# Single substitutions in a nanobody directed at the cyclin-dependent kinases regulatory subunit

The target was the cyclin-dependent kinases regulatory subunit from saccharomyceta.

Target sequence: MSYSQPRPRELTPQEKERIFSFREKYYYSPRYSDDHYEYRHVALPRELLKLIPSDYFTENGTFKILTEEEWRGQLGITQSLGWAHYDCHAPEPHILLFRRAKN

Starting nanobody, numbered sequentially along the chain: QVQLQESGGGLVQAGGSLRLSCAASGYTSNIFVMGWYRQAPGKEREFVAAIFRSGLAYYADSVKGRFTISRDNAKNTVYLQMNSLKPEDTAVYYCAAKSWGDGLYSYWGQGTQVTVSS

Backbone model:
Amino acid sequence: MSYSQPRPRELTPQEKERIFSFREKYYYSPRYSDDHYEYRHVALPRELLKLIPSDYFTENGTFKILTEEEWRGQLGITQSLGWAHYDCHAPEPHILLFRRAKN
Amino acid sequence: QVQLQESGGGLVQAGGSLRLSCAASGYTSNIFVMGWYRQAPGKEREFVAAIFRSGLAYYADSVKGRFTISRDNAKNTVYLQMNSLKPEDTAVYYCAAKSWGDGLYSYWGQGTQVTVSS
């Protein structure tokens, strides 16, 4: 996976505390698949978007493709290993689309 | 404070079609996703399909291509069009909704029986 540069900054401790307080509101979809990938999406509450630094987003208002450290470490999204953010459905910018290869 | 009422279940021959409806009432403004789960006797409840308020829809692999979920936001109602039904689709179908409030809340309907004879 090739990521755009520059990378978004780390959250300040205050930003992380505030953003992490929303974690119980994160919606984790059931998994679904095609022949090659398993998929899942995570919906963040819309009010969270205002709290996330602007450098996490493209000029179009959608998330940049985030690294695992960024979506797990900074935004507090918790899921098993192997998931990659791939950014497919921009009409709802608070939804992050994840996929992983099938074994 | 949200009530979900399913309708449209019944008995149908394999290869046939049914259309399920689920109407939400009560405090519905914070519902962001609605969908369907099903449970056959002796099995765990499994995901079938869901749709976001925006119209983004997603499906379990076992129903992809045969079932279509749709939404009428003005009526707070979701529909599940079930085509090419198989005996394996026999189950109680439950409507489900999620809302944001001071937490993430889940709501369930009472279920509607779908029976597909071979």

All structures and changes in binding described here were computed, not measured.

## Design 1: F52->Y

Under F52->Y, the predicted affinity of the binder moved sharply downward. In the starting design, this CDR2 phenylalanine lay against target Y27, H41, A43, E92 and I95, whereas the tyrosine variant could not be placed reliably. Tyrosine adds only a hydroxyl, which may have lacked room or a hydrogen-bond partner. The starting design remained the incumbent, meaning the best design so far.

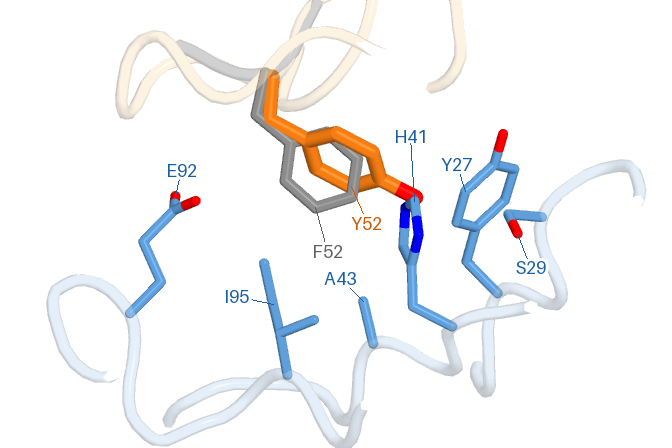
F52->Y overlaid on the earlier pose, with the old side chain gray, the new one orange, and target residues including Y27, H41 and I95 blue. Here and below, any dashes link polar atoms that lie close in one sampled model; a bond that most other predictions lack is treated as absent in the text.

## Design 2: Y58->L

Owing to Y58->L, the modelled complex weakened greatly. Binder Y58, in CDR2, had hydrogen-bonded to target Y27 and rested against target S29, P30, Y32 and H41. No dependable pose emerged with leucine, which has neither the flat ring nor the hydroxyl that probably supported those contacts. The substitution was dropped.

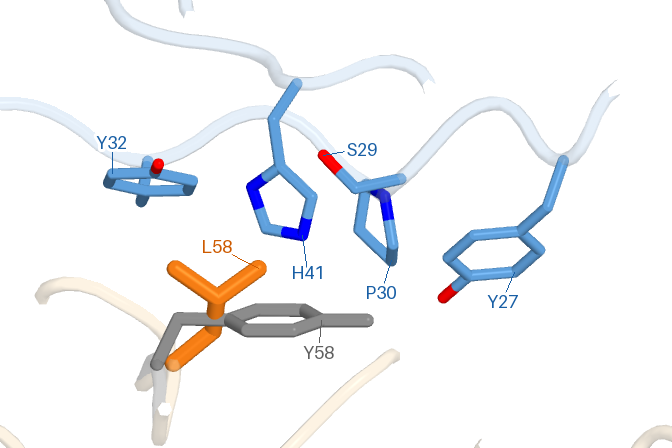
Y58->L superimposed on the earlier pose, beside target Y27, S29, P30, Y32 and H41.

## Design 3: Y58->F

Judged against the incumbent, the Y58->F variant's predicted hold on the target was far looser. Phenylalanine preserved the ring but removed the hydroxyl, and the binding geometry became uncertain. This suggested that aromatic packing alone was insufficient and that the hydrogen bond to target Y27 mattered. Tyrosine was retained.

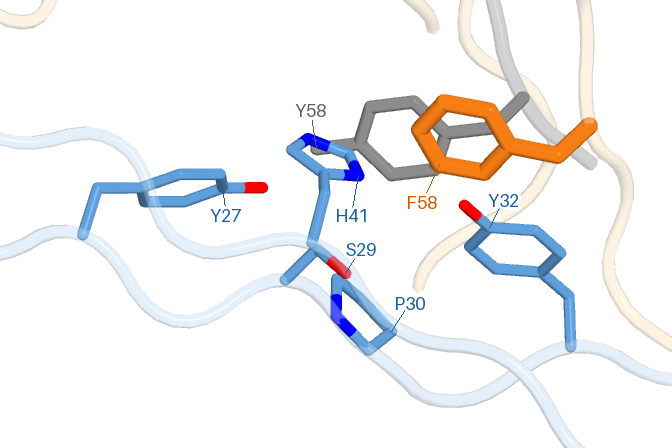
Y58->F among target Y27, S29, P30, Y32 and H41.

## Design 4: Y59->Q

Put simply, Y59->Q was predicted to make the binder stick to the target more tightly. This CDR2 position only grazed target Y32, both as tyrosine and as the smaller, more flexible glutamine, so direct contacts did not explain the gain. The variant became the incumbent, and Q59 was carried forward.

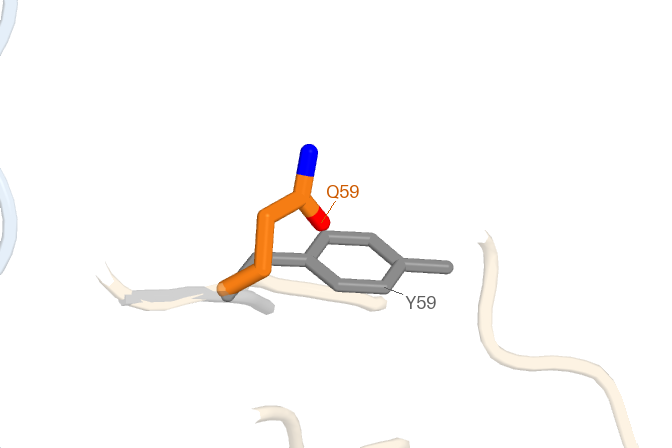
Y59->Q, with no target residue near enough to be drawn.

## Design 5: W100->F

Variant W100->F, assessed against the target, showed a large loss in computed affinity. The CDR3 tryptophan had hydrogen-bonded to the backbone of target K25 and pressed against target K25, A43, L44, P45 and H94. The variant had no trustworthy placement, plausibly because phenylalanine covers less surface and lacks the indole NH donor. It was set aside.

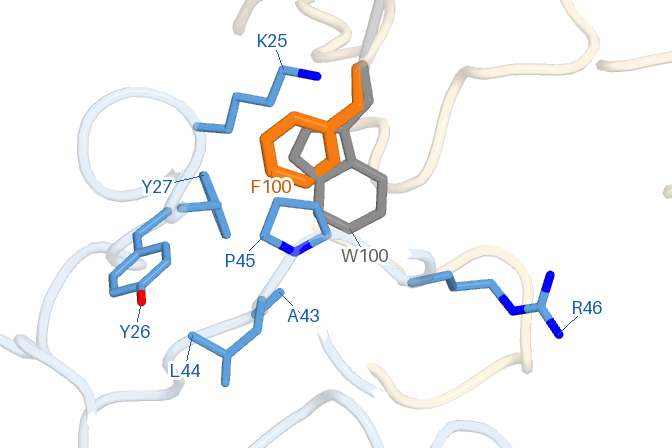
W100->F laid onto the earlier pose, near target K25, A43, L44 and P45.

## Design 6: F52->Y

The F52->Y variant of the binder, now made alongside Q59, lost much of its predicted affinity. In this incumbent, binder F52 contacted target Y27, H41 and I95, and tyrosine again left the pose unresolved. The extra hydroxyl thus appeared unwelcome in both backgrounds, and phenylalanine stayed.

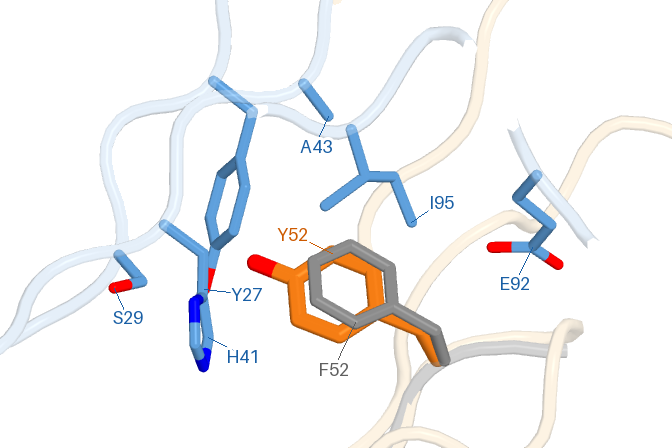
F52->Y overlaid on the earlier pose, with target residues including Y27, H41 and I95.

## Design 7: W100->Y

Under W100->Y, the binder's expected affinity fell steeply. No reliable arrangement replaced the tryptophan's contacts with target K25, A43, L44, P45 and H94. Tyrosine is aromatic and can donate a hydrogen bond, but its ring is smaller and its donor sits elsewhere, so the shape of the indole probably mattered. The incumbent stood.

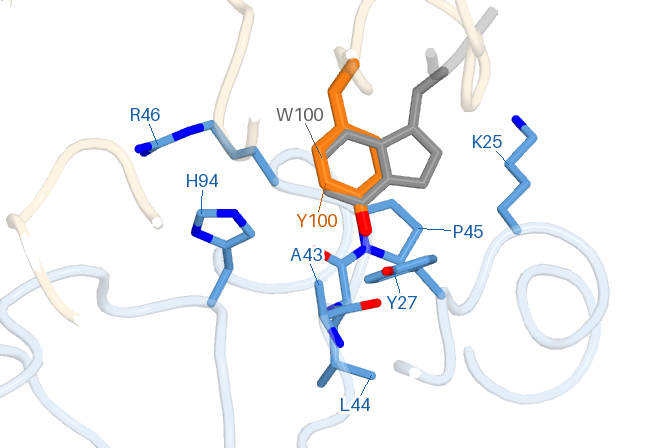
W100->Y beside target K25, A43, L44, P45 and H94.

## Design 8: L56->Y

Owing to L56->Y, the complex was predicted to weaken substantially. The CDR2 leucine had leaned on target H89, while the tyrosine variant could not be positioned with confidence. A longer, more rigid side chain may have crowded a site that accommodated leucine, although no other replacement tested this idea. Leucine was kept.

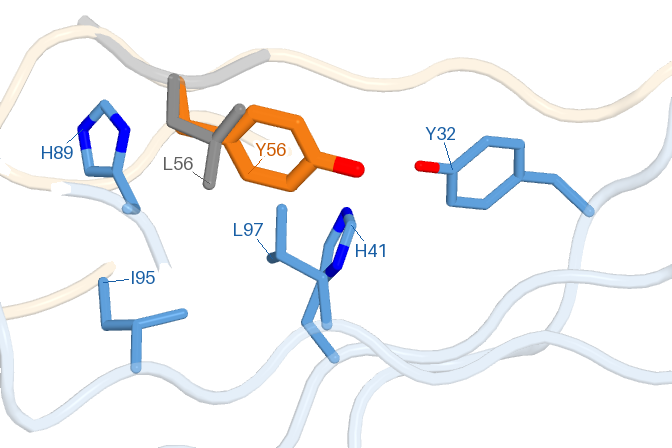
L56->Y superimposed on the earlier pose, among target Y32, H41, H89, I95 and L97.

## Design 9: R53->G

Judged against the incumbent, the R53->G variant's modelled hold on the target was firmer. This CDR2 residue made only marginal contact with target E92 before and after, which left the improvement unexplained. Glycine permits backbone angles that arginine disfavors and might have helped the loop settle, but that was conjecture. The new incumbent carried both G53 and Q59.

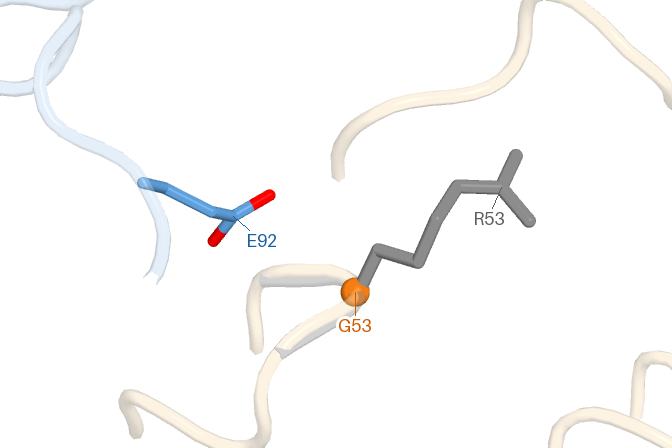
R53->G near target E92.

## Design 10: Y58->K

Put simply, Y58->K made the binder stick far less tightly in the prediction. The incumbent's tyrosine hydrogen-bonded to target Y27 and lay against target S29, Y32 and H41. Lysine gave no well-defined complex, presumably because a flexible chain ending in a charge was a poor substitute for a ring bearing a hydroxyl. It was not adopted.

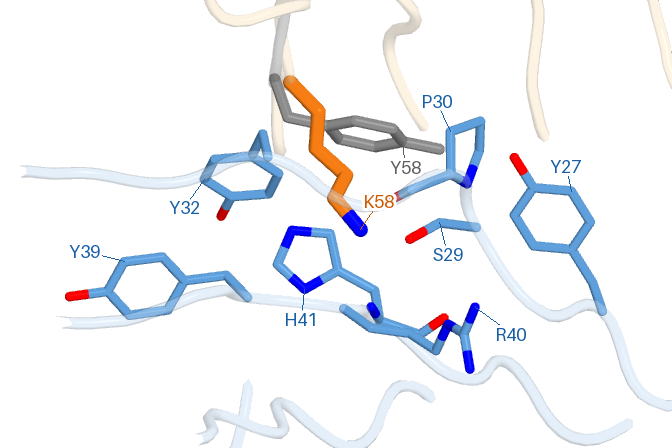
Y58->K laid onto the earlier pose, near target Y27, S29, Y32 and H41.

## Design 11: L104->E

Variant L104->E, evaluated against the target, suffered a large loss in predicted affinity. Binder L104, in CDR3, had rested on target K25. Although glutamate could in principle pair with that lysine, no credible pose was obtained. The leucine may instead have supplied nonpolar contact with the lysine's hydrocarbon stem, and it was retained.

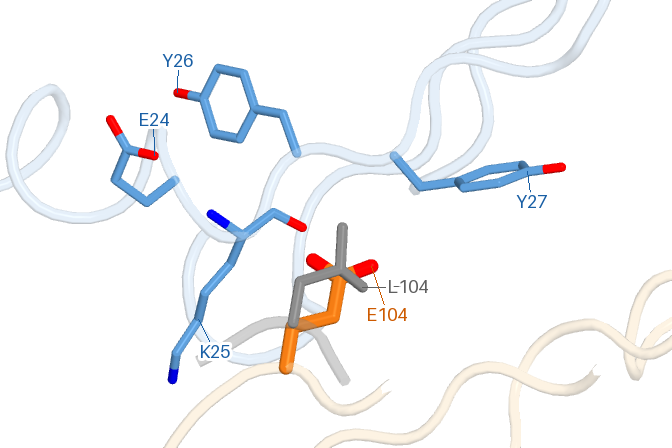
L104->E overlaid on the earlier pose, beside target E24, K25, Y26 and Y27.

## Design 12: F52->L

The F52->L variant of the binder lost a great deal of computed affinity. Leucine still reached target I95 and also met target E92, but it gave up target Y27 and H41. Elsewhere, packing was lost between binder L56 and target I95, and between binder D61 and target S33. Hydrophobicity without the ring seemed inadequate, and the variant was discarded.

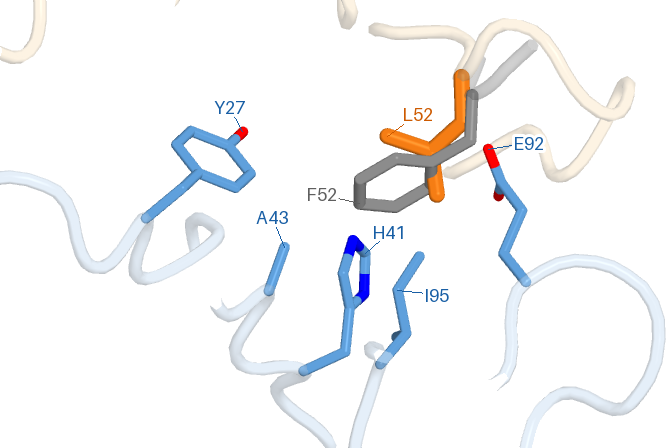
F52->L among target Y27, H41, A43, E92 and I95.

## Design 13: L104->Q

Under L104->Q, the modelled affinity moved far downward. Glutamine exchanged the leucine's packing against target K25 for hydrogen bonds to the backbone of target K25 and Y26, while binder D61 ceased to pack against target S33. New hydrogen bonds need not repay the cost of stripping water from polar groups, and here they apparently did not offset the lost packing. The incumbent was unchanged.

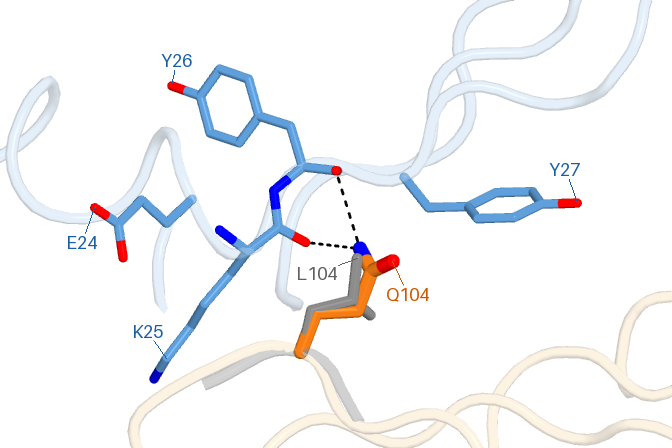
L104->Q with target E24, K25, Y26 and Y27.

## Design 14: W100->F

Owing to W100->F, this time in the presence of G53, the predicted complex weakened severely. Tryptophan had kept its bond to the backbone of target K25 and its broad packing surface, and phenylalanine again yielded no secure pose. The altered CDR2 did not seem to relieve the dependence on the indole, so W100 stayed.

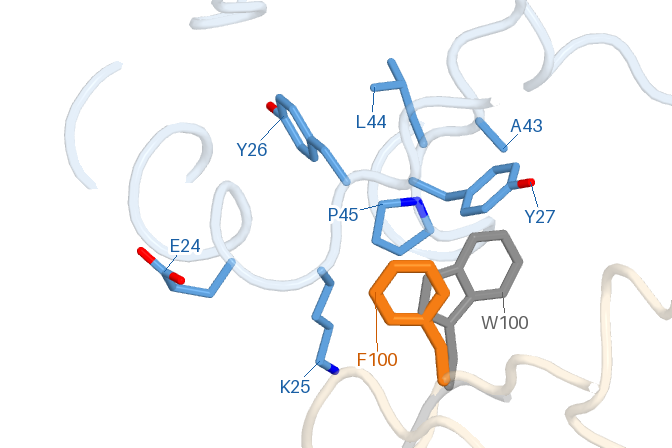
W100->F superimposed on the earlier pose, near target K25, A43, L44 and P45.

## Design 15: D102->E

Judged against the incumbent, the D102->E variant's computed hold on the target was looser, though the decline was smaller than the earlier losses. The substitution kept the negative charge and lengthened this CDR3 side chain by one methylene. Both residues merely brushed target K25, so the contacts offered no explanation. Aspartate was kept.

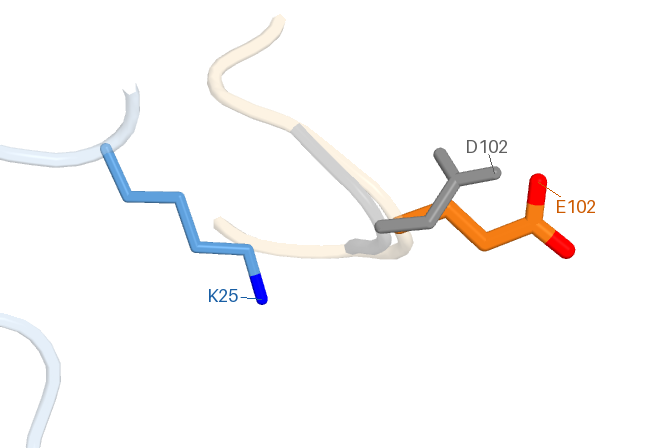
D102->E near target K25.

## Design 16: Y58->V

Put simply, Y58->V was predicted to make the binder adhere much less tightly. Valine retained contact with target Y32 but lost the packing against target S29 and H41 and the hydrogen bond to target Y27. The backbone hydrogen bond from binder S54 to target E92 also disappeared. Valine was probably too short to span the site, had no hydroxyl to offer, and was rejected.

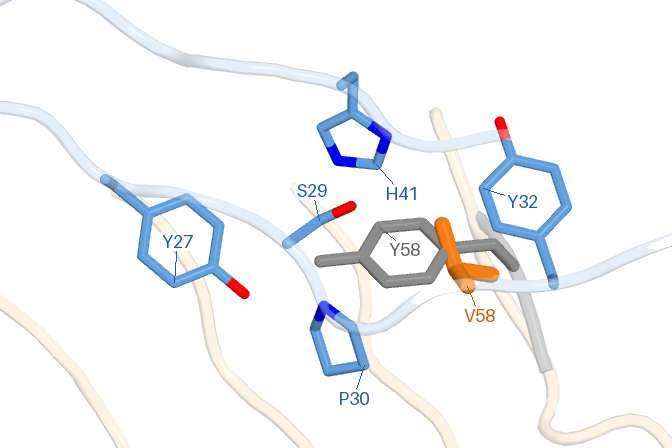
Y58->V among target Y27, S29, P30, Y32 and H41.

## Design 17: F52->Q

Variant F52->Q, modelled against the target, showed a large loss in affinity. Where phenylalanine had fitted against target Y27, H41 and I95, glutamine left the binder's position in doubt. A flexible polar amide was presumably a poor match for these rings and the aliphatic isoleucine. The incumbent remained.

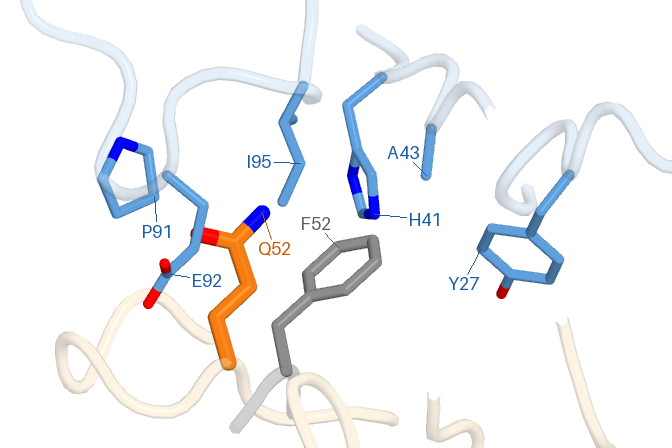
F52->Q with target residues including Y27, H41, E92 and I95.

## Design 18: W100->Q

The W100->Q variant of the binder lost much of its expected affinity. Glutamine has an NH donor that might have served the backbone of target K25, but no ring system to cover target A43, L44, P45 and H94 as tryptophan had. No convincing pose resulted, suggesting that a donor alone was not enough. Tryptophan was retained.

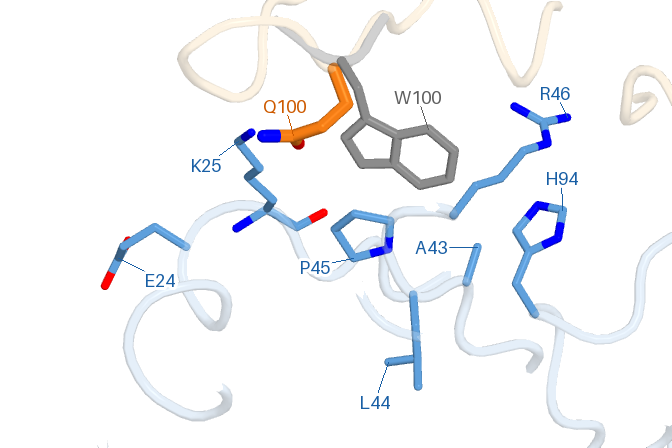
W100->Q laid onto the earlier pose, beside target K25, A43, L44, P45 and H94.

## Design 19: L104->V

Under L104->V, the binder's predicted affinity dropped sharply. Leucine had lain against target K25, whereas the valine variant could not be located reliably on the target. Valine is also nonpolar, but it is shorter and branches nearer the backbone, so reach and shape probably counted as well as hydrophobicity. The substitution was not carried forward.

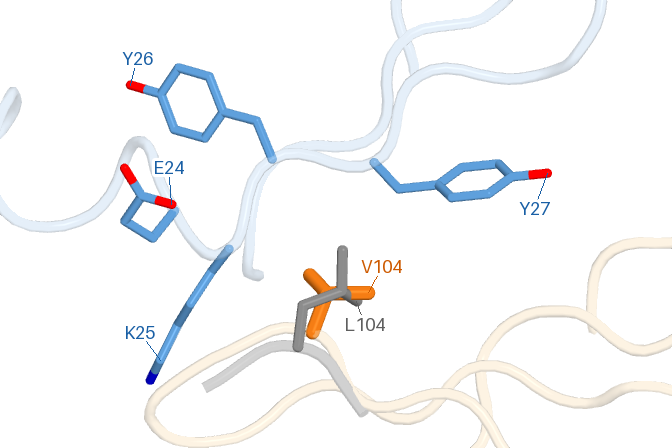
L104->V overlaid on the earlier pose, near target E24, K25, Y26 and Y27.

## The resulting nanobody and the target's preferences

The best design overall was design 9, which combined R53->G with Y59->Q. It was predicted to bind far better than the starting nanobody, although its interface was modelled with only moderate confidence.

Final sequence: QVQLQESGGGLVQAGGSLRLSCAASGYTSNIFVMGWYRQAPGKEREFVAAIFGSGLAYQADSVKGRFTISRDNAKNTVYLQMNSLKPEDTAVYYCAAKSWGDGLYSYWGQGTQVTVSS

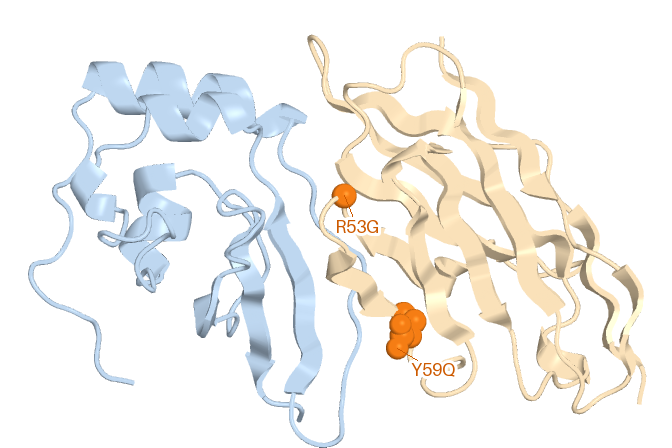
The whole final complex, with the target pale blue, the binder pale orange, and the substitutions R53->G and Y59->Q as orange spheres.

In this model, binder F32, V33 and K98 lay against target Y27, and binder F47 against target P30. Hydrogen bonds joined binder S54 to target H89 and E92, binder D61 and K64 to target S33, and the backbone of binder G101 to target K25. None of these binder positions was varied, so their individual importance remained unknown.

Among the positions tested, the predictions favored an interface carried by aromatic binder residues, each with its own requirement. Position 52 called for a phenyl ring without a hydroxyl, set against target Y27, H41 and I95. Position 58 called for tyrosine, hydrogen-bonding to target Y27 while covering target S29, Y32 and H41. Position 100 called for tryptophan, bonding to the backbone of target K25 and spreading across target A43, L44, P45 and H94. Leucine was preferred at binder position 104, against target K25, and on thinner evidence at position 56, against target H89 and I95.

The predictions disfavored even conservative exchanges of these aromatic residues, as well as tyrosine at binder position 56, a polar, acidic or shorter side chain at 104, and a longer acid at 102. They favored leaving the close contacts intact and placing glycine at 53 and glutamine at 59, CDR2 positions that scarcely met the target.